# Substitutions in a minibinder against an undecaprenyl-diphosphate synthase

The target was tritrans,polycis-undecaprenyl-diphosphate synthase (geranylgeranyl-diphosphate specific), and the binder was a helical miniprotein of 88 residues.

Target sequence: MLKHVAIIPDGNRRFCKKNKISFEKGYEKAINKIFNIVKWCKEYEIKILSLWGFSTENWKRSETEKKILFKLFENKIKEILLDERINKESIKIKVIGDVGKFPMRILFKEVERKTEKNNKLLLNILLNYGGRKEIISAVNRILSENRKKITEKAFQKYLWIKDEPDLIIRTGGEMRLSGFMPYQSVYAELFFIKKYFPEITKKDFKKIIKDFNNRERRFGK

Starting binder sequence: MTKQERAREELRELYDDAKSSLEAAASSGGDPKFYKYLIKRGKRVLARYREFEARGLDTGDPEGERRLAALIPMIERTVEALERGERR

Co-folded model of the target and the binder:
Amino acid sequence: MLKHVAIIPDGNRRFCKKNKISFEKGYEKAINKIFNIVKWCKEYEIKILSLWGFSTENWKRSETEKKILFKLFENKIKEILLDERINKESIKIKVIGDVGKFPMRILFKEVERKTEKNNKLLLNILLNYGGRKEIISAVNRILSENRKKITEKAFQKYLWIKDEPDLIIRTGGEMRLSGFMPYQSVYAELFFIKKYFPEITKKDFKKIIKDFNNRERRFGK
Amino acid sequence: MTKQERAREELRELYDDAKSSLEAAASSGGDPKFYKYLIKRGKRVLARYREFEARGLDTGDPEGERRLAALIPMIERTVEALERGERR
Repeated sequence: MLKHVAIIPDGNRRFCKKNKISFEKGYEKAINKIFNIVKWCKEYEIKILSLWGFSTENWKRSETEKKILFKLFENKIKEILLDERINKESIKIKVIGDVGKFPMRILFKEVERKTEKNNKLLLNILLNYGGRKEIISAVNRILSENRKKITEKAFQKYLWIKDEPDLIIRTGGEMRLSGFMPYQSVYAELFFIKKYFPEITKKDFKKIIKDFNNRERRFGK
Repeated sequence: MTKQERAREELRELYDDAKSSLEAAASSGGDPKFYKYLIKRGKRVLARYREFEARGLDTGDPEGERRLAALIPMIERTVEALERGERR
């Protein structure tokens, strides 16, 4: 049963170049695509959707591009806070990562509080996330507690994201995880898609789910 | 959990809610599109505080109670100021 879908939404900058549009317009399309995917996940009764929205490496981008992204993040969060449909549809939102550096971090807390009792779909938005950073953070927490031994199961509870994905999709053509969920991805089925993230359609998503189910049937017996 | 421990936990949650409401207003209170959200947010905290206070619970944390009470007038003034701004 497909419970947790995780996405590396890559190719946004190349989408802008291909379509000769501004970063602002291209990133806006990418952000709006997330909500299309939320809707598709609900139709398939998927319980958890996790998206890599901003990696630790993305700080290297120009100040102009980061300002555009952060303004779009802020505008979308404000839109969500005003939108009663998020709670009517029971979508829980968590913002995961080392988020203290974001100007709109208070709004992240507001969106989490507004949606905290929702339970039909958990949407994890990973910001300033890197899997190595996540693992080091878990180790430092363990050390601060003076633990002498740790099991795999106990270690998992110190991670920022505790639920393992069943399926990881990376758009944009690259065939690697780049530090996305390195501990949690051990049994995930991996799908690498050539299309850029804003280009993903419902038909594409449906095909990925069908292919996932065919893989599960063969290995799950 | 004891009755007092539950009351103390509720006090902490209400304090966090009150503080978060003020922080949201401080960071976004200059955006007219957001005034209705901030007003509703602040009024909800005020209503929760009145209900909490009326129950007269023994939290065992008088300092925590004082800290929460100190935030209430700030939230009242913030809501009032936002309401004036919304009417423009």

The site lay on a helical surface of the target, where nonpolar Leu81, Leu82, Ile106 and Leu107 sat among charged Lys78, Lys109, Glu110, Arg113 and Lys114. The binder faced it with helices 1 and 2. Every structure and outcome here was computed, and none was measured. Each candidate carried one substitution and was compared with the current lead, initially the starting design.

## Candidate 1: S28L

Binder Ser28, in helix 1, only grazed target Lys78 and Leu107. Once it was replaced with leucine, predicted binding increased greatly relative to the starting design, and this candidate became the current lead.

Leu28 packed against Lys78 and Leu107, probably because its longer side chain spanned a gap that serine left open. The gain came even though binder Asp31 lost its salt bridge to Lys78 and binder Phe34 lost its packing against Leu107.

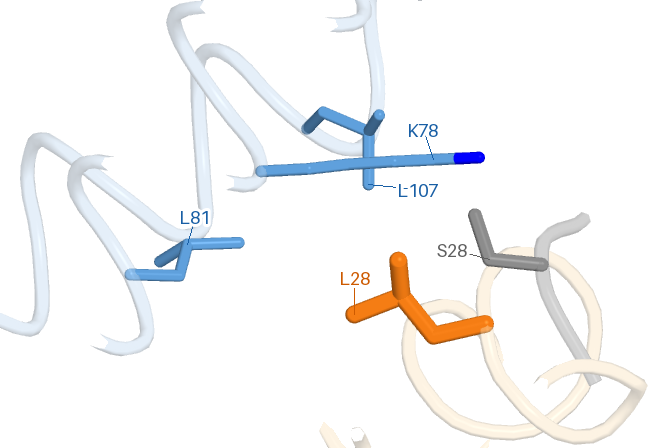
S28L beside target Lys78, Leu81 and Leu107, with the old side chain in gray, the new one in orange and target residues in blue. Throughout, dashed lines are the polar contacts of just the one model drawn; the text follows the consensus of the predictions, so the two can differ.

## Candidate 2: E23Y

Binder Glu23, in helix 1, rested against target Ile106 and formed a salt bridge with target Lys109. With tyrosine in its place, modelled binding deteriorated sharply versus the current lead, and Glu23 was kept.

Tyr23 still lay against Ile106, but the salt bridge was gone. Losing the charge may have contributed, or the bulky ring may have fitted this spot poorly.

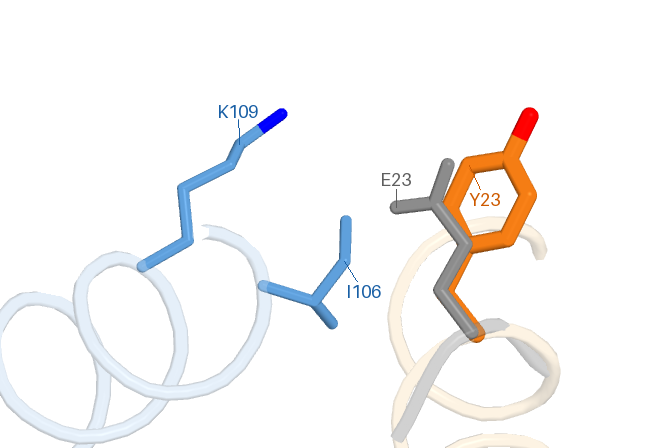
E23Y beside target Ile106 and Lys109.

## Candidate 3: A24V

Binder Ala24, in helix 1, packed against target Glu110 and was changed to valine. In a word, the prediction was better, and A24V joined S28L in the current lead.

Val24 kept the same partner, while binder Tyr37 and Arg41 now also packed against Glu110. The extra methyl groups may have made a snugger enclosure around that glutamate.

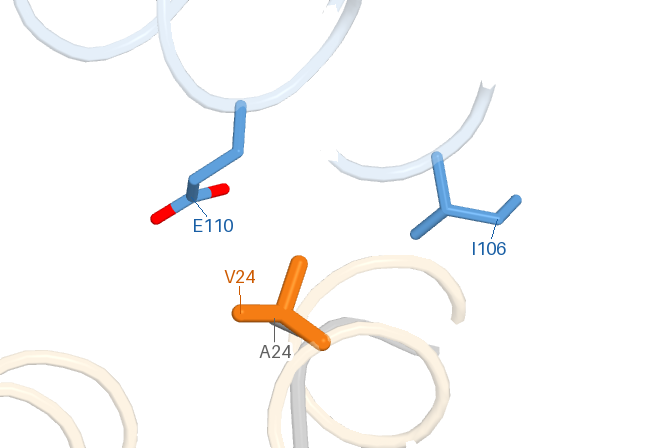
A24V with target Ile106 and Glu110.

## Candidate 4: Y37W

Binder Tyr37, in helix 2, lay against target Glu110 and hydrogen-bonded to it. In the Y37W variant, the binder's predicted hold on the target was far weaker, and the substitution was dropped.

Trp37 packed against target Leu81, Leu82 and Glu110, but its hydrogen bond went to the Leu81 backbone. Binder Ser20 gained a hydrogen bond to Glu110, while binder Arg41 stopped packing there. The larger ring apparently could not make up for the tyrosine hydroxyl, and it may have disturbed its neighbours.

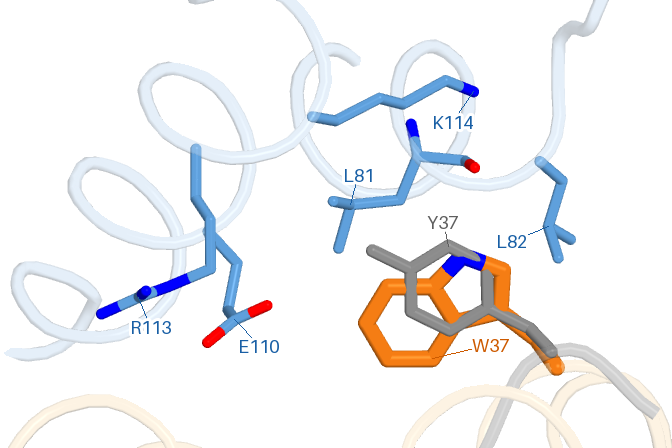
Y37W among target Leu81, Leu82, Glu110, Arg113 and Lys114.

## Candidate 5: E13D

Binder Glu13, in helix 1, had no persistent contact with the target. With E13D, the binder was expected to bind about as tightly as the current lead, which stayed in place.

The shorter Asp13 formed a salt bridge with target Arg113. Exposed ion pairs compete with water and often contribute little, which might explain why this one brought no clear benefit.

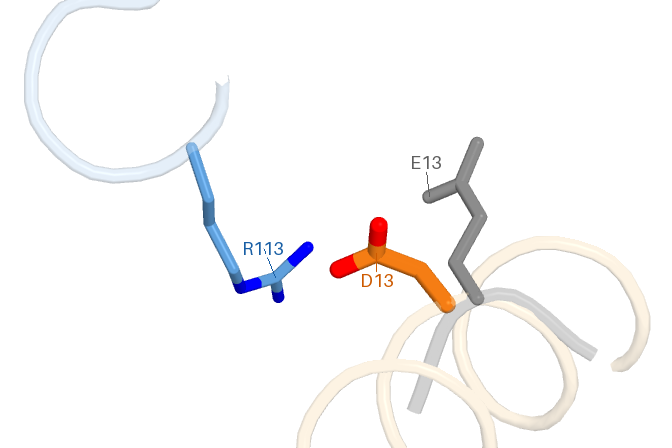
E13D with target Arg113.

## Candidate 6: S20L

Binder Ser20, in helix 1, had hydrogen-bonded to target Glu110 in the starting design but had no lasting partner in the current lead. Once leucine took its place, computed binding increased, and S20L was carried forward with S28L and A24V.

Leu20 settled against target Lys109 and Arg113. Although charged at their tips, lysine and arginine have long hydrocarbon stems, which probably gave the leucine a nonpolar surface to cover.

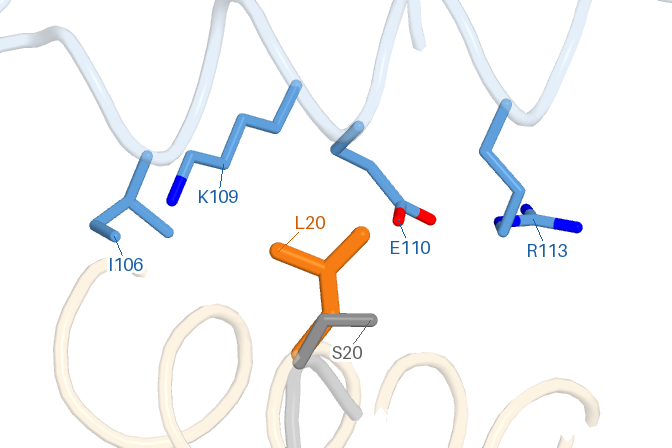
S20L near target Ile106, Lys109, Glu110 and Arg113.

## Candidate 7: S27E

Binder Ser27, in helix 1, just brushed target Leu107. On substitution with glutamate, predicted binding held roughly steady, and the current lead was retained.

Glu27 made only glancing contact with target Pro103, Ile106 and Leu107. These nonpolar residues offered the carboxylate no charged partner, and the contact was probably too light to help or hinder.

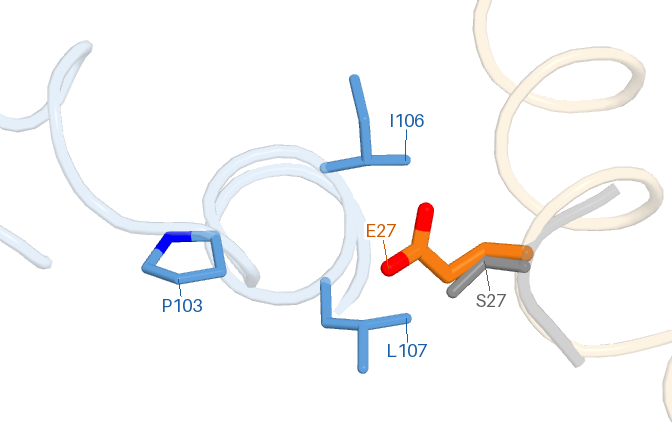
S27E beside target Pro103, Ile106 and Leu107.

## Candidate 8: L20I

Binder Leu20, which lay against target Lys109 and Arg113, was exchanged for its isomer isoleucine. The predicted outcome, put briefly, was worse, so leucine stayed.

Ile20 kept those partners and added target Ile106. Binder Asp17 gained packing and a salt bridge with Arg113, but binder Arg48 also came close to that positive residue. Charge repulsion, or the poorer fit of a β-branched side chain at this helical position, may have outweighed the added contacts.

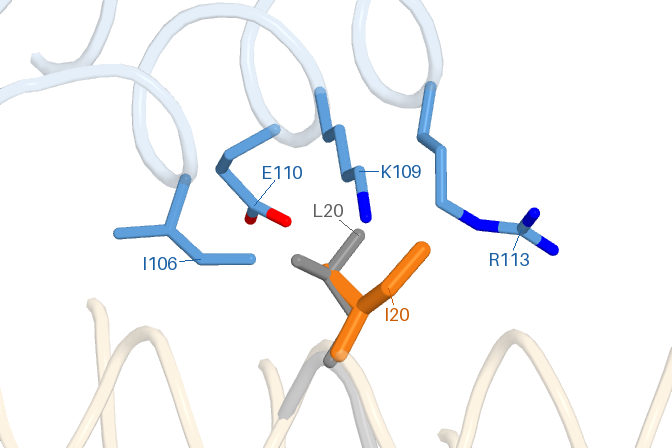
L20I with target Ile106, Lys109, Glu110 and Arg113.

## Candidate 9: G85L

Binder Gly85 sat in helix 3 without any stable target contact. In the G85L variant, the modelled hold on the target was essentially unchanged, and the substitution was not adopted.

Leu85 did not engage the target either, which probably explained the result. Elsewhere, binder Phe34 picked up packing against target Leu81 without evident benefit.

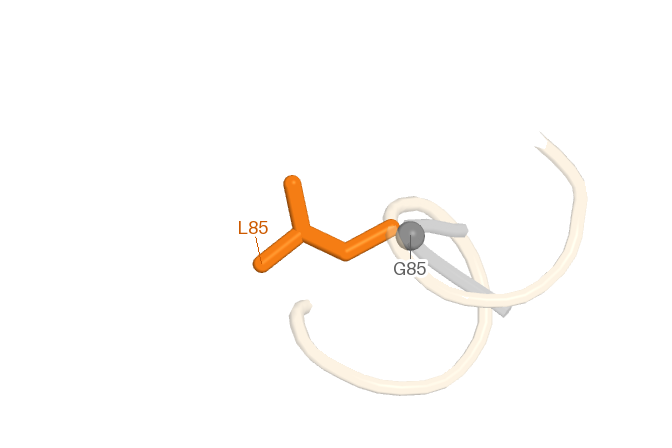
G85L, with no target residue near enough to be drawn.

## Candidate 10: K33I

Binder Lys33, in helix 2, leaned on target Leu82. With isoleucine there, the binder was expected to bind about as tightly as before, and the current lead stood.

Ile33 also packed against Leu82. The lysine had probably been using its hydrocarbon stem, so a fully nonpolar replacement offered much the same contact.

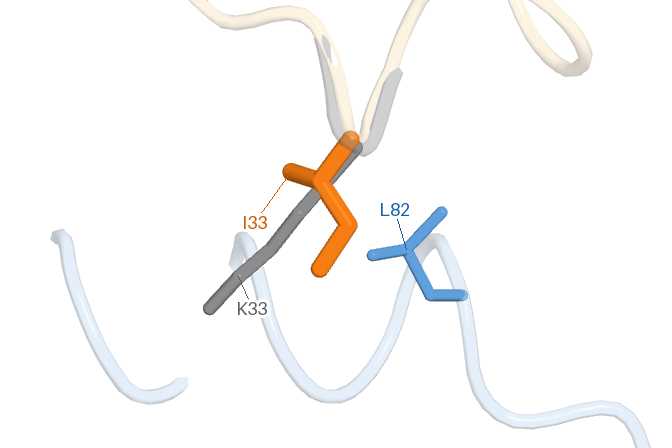
K33I next to target Leu82.

## Candidate 11: E23N

In the current lead, binder Glu23 still touched target Ile106 but no longer formed a salt bridge with Lys109. Once asparagine was substituted, binding was predicted to stay about level, and Glu23 remained.

Asn23 preserved the Ile106 contact, so a negative charge seemed dispensable at this stage. That made bulk a plausible reason for the earlier tyrosine result, although the two substitutions were made in different backgrounds.

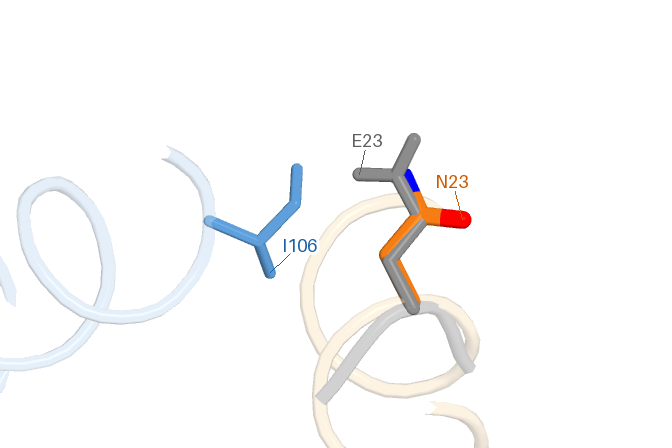
E23N beside target Ile106.

## Candidate 12: F34R

Binder Phe34, in helix 2, packed against target Lys78 and Leu82. With arginine in its place, computed binding deteriorated greatly versus the current lead, and the candidate was set aside.

Arg34 touched the same residues, so the contacts alone did not explain the loss. One possibility was the cost of placing a strongly hydrated positive group beside a leucine and a positive lysine.

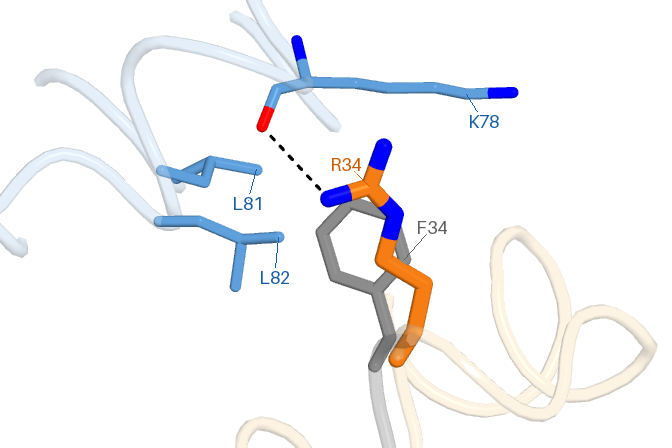
F34R with target Lys78, Leu81 and Leu82.

## Candidate 13: Y37N

By now, binder Tyr37 packed against target Leu81, Leu82 and Glu110 and hydrogen-bonded to Glu110 and Arg113. Summed up in a word, the prediction for Y37N was worse, and tyrosine was retained.

Asn37 only skimmed the leucines, and the hydrogen bonds disappeared. Asparagine was probably too short to connect the nonpolar and charged parts of the site as the tyrosine ring and hydroxyl had.

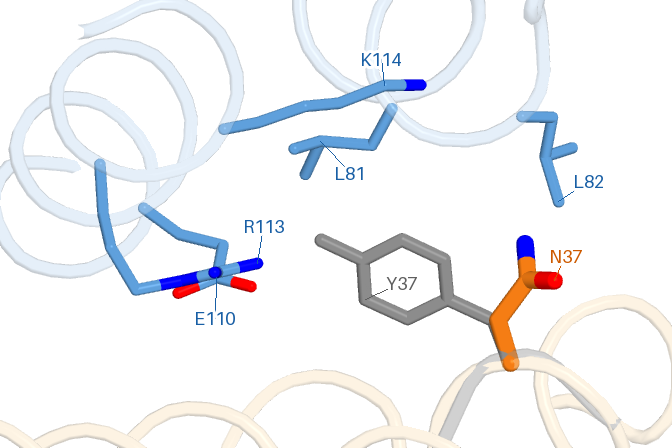
Y37N among target Leu81, Leu82, Glu110, Arg113 and Lys114.

## Candidate 14: F34L

Binder Phe34, still resting on target Lys78 and Leu82, was changed to leucine. In this variant, the binder's predicted grip was about the same, and the current lead was kept.

Leu34 maintained that packing, and Asp31, in a binder loop, regained its salt bridge with Lys78. Taken with F34R, this suggested that nonpolar character mattered more here than an aromatic ring.

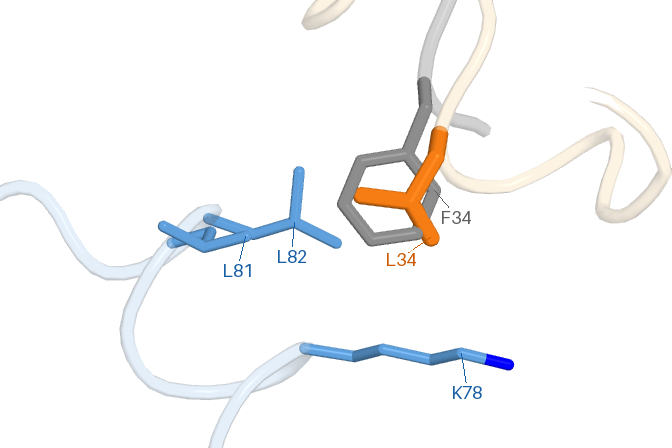
F34L beside target Lys78, Leu81 and Leu82.

## Candidate 15: R41D

Binder Arg41, in helix 2, formed a salt bridge with target Glu110 and packed against it and Arg113, despite sharing the latter's charge. With R41D, the binder was expected to bind far less tightly, and Arg41 stayed.

The variant could not be placed reliably on the target, so its contacts were unknown. A short, negative aspartate would presumably give up the packing and replace attraction to Glu110 with repulsion.

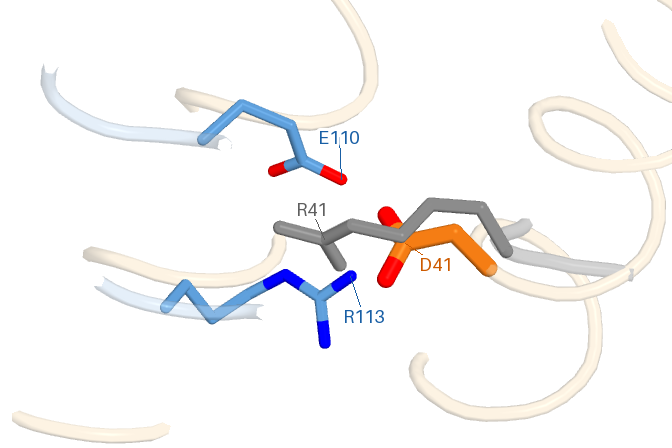
R41D, laid onto the earlier design's pose, with target Glu110 and Arg113.

## Candidate 16: K33R

Binder Lys33, in contact with target Leu82, was replaced by arginine. With this substitution in place, binding was expected to remain about level with the current lead, which was retained.

Arg33 left Leu82 and sat near the like charge of target Lys78. Binder Tyr37 also lost its Leu82 packing, while binder Phe34 gained packing against Leu81. As with isoleucine, position 33 appeared to have little influence.

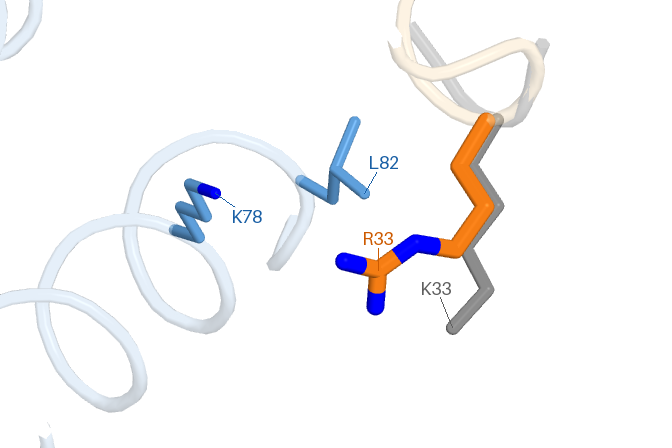
K33R with target Lys78 and Leu82.

## Candidate 17: L28E

Binder Leu28 lay against target Lys78 and Leu107. On its replacement with glutamate, modelled binding held about steady versus the current lead, and leucine was kept.

Glu28 still packed against Leu107 and formed a salt bridge with Lys78, though it also approached the negative target Glu74. Binder Phe34 gained packing against Leu81. Reach seemed to be what leucine and glutamate shared and serine lacked.

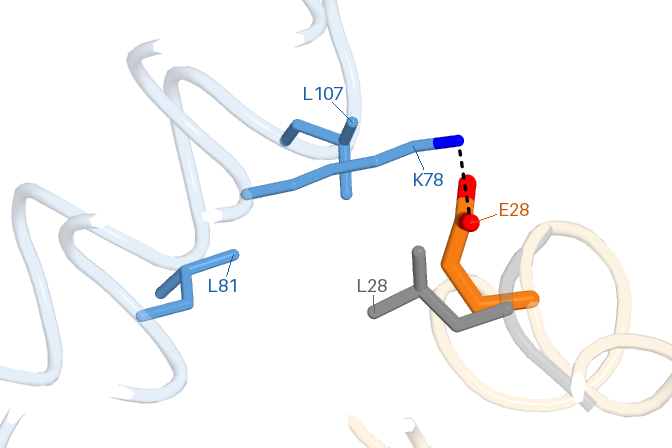
L28E beside target Lys78, Leu81 and Leu107.

## The final design

The best design overall was candidate 6, which carried S20L, A24V and S28L. It was predicted to bind far better than the starting design, and its interface was modelled with confidence.

Final binder sequence: MTKQERAREELRELYDDAKLSLEVAASLGGDPKFYKYLIKRGKRVLARYREFEARGLDTGDPEGERRLAALIPMIERTVEALERGERR

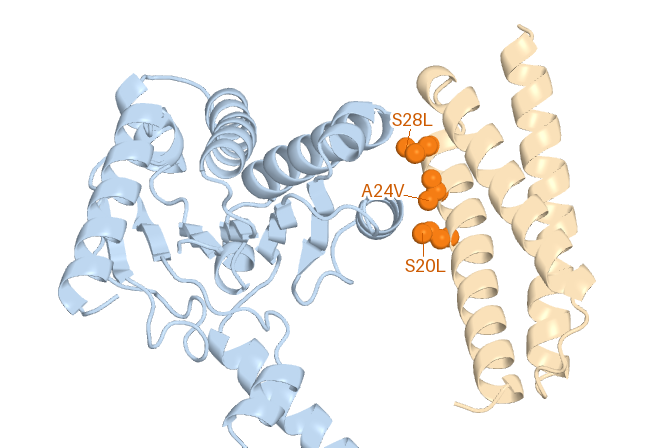
The whole final complex, with the target in pale blue, the binder in pale orange and the side chains changed by S20L, A24V and S28L as orange spheres.

## What this target wanted from a binder

On binder helix 1, the predictions favored side chains large enough to meet the target surface. These were leucine at position 20 against target Lys109 and Arg113, valine at 24 against Glu110, and either leucine or glutamate at 28, reaching Lys78 and Leu107.

On binder helix 2, they favored a nonpolar residue at position 34, phenylalanine or leucine, against target Lys78 and Leu82. Tyrosine at 37 covered Leu81 and Leu82 while hydrogen-bonding to Glu110 and Arg113, and arginine at 41 paired with Glu110. That target glutamate, contacted by binder Val24, Tyr37 and Arg41, appeared to be the centre of the interface.

Binder positions 13, 27, 33 and 85 tolerated the substitutions tried, and position 23 accepted asparagine. Added contacts did not by themselves ensure better predicted binding. The choices to avoid, according to the predictions, were isoleucine in place of leucine at 20, a bulky tyrosine at 23, a positive arginine at 34, tryptophan or asparagine at 37, and charge reversal to aspartate at 41.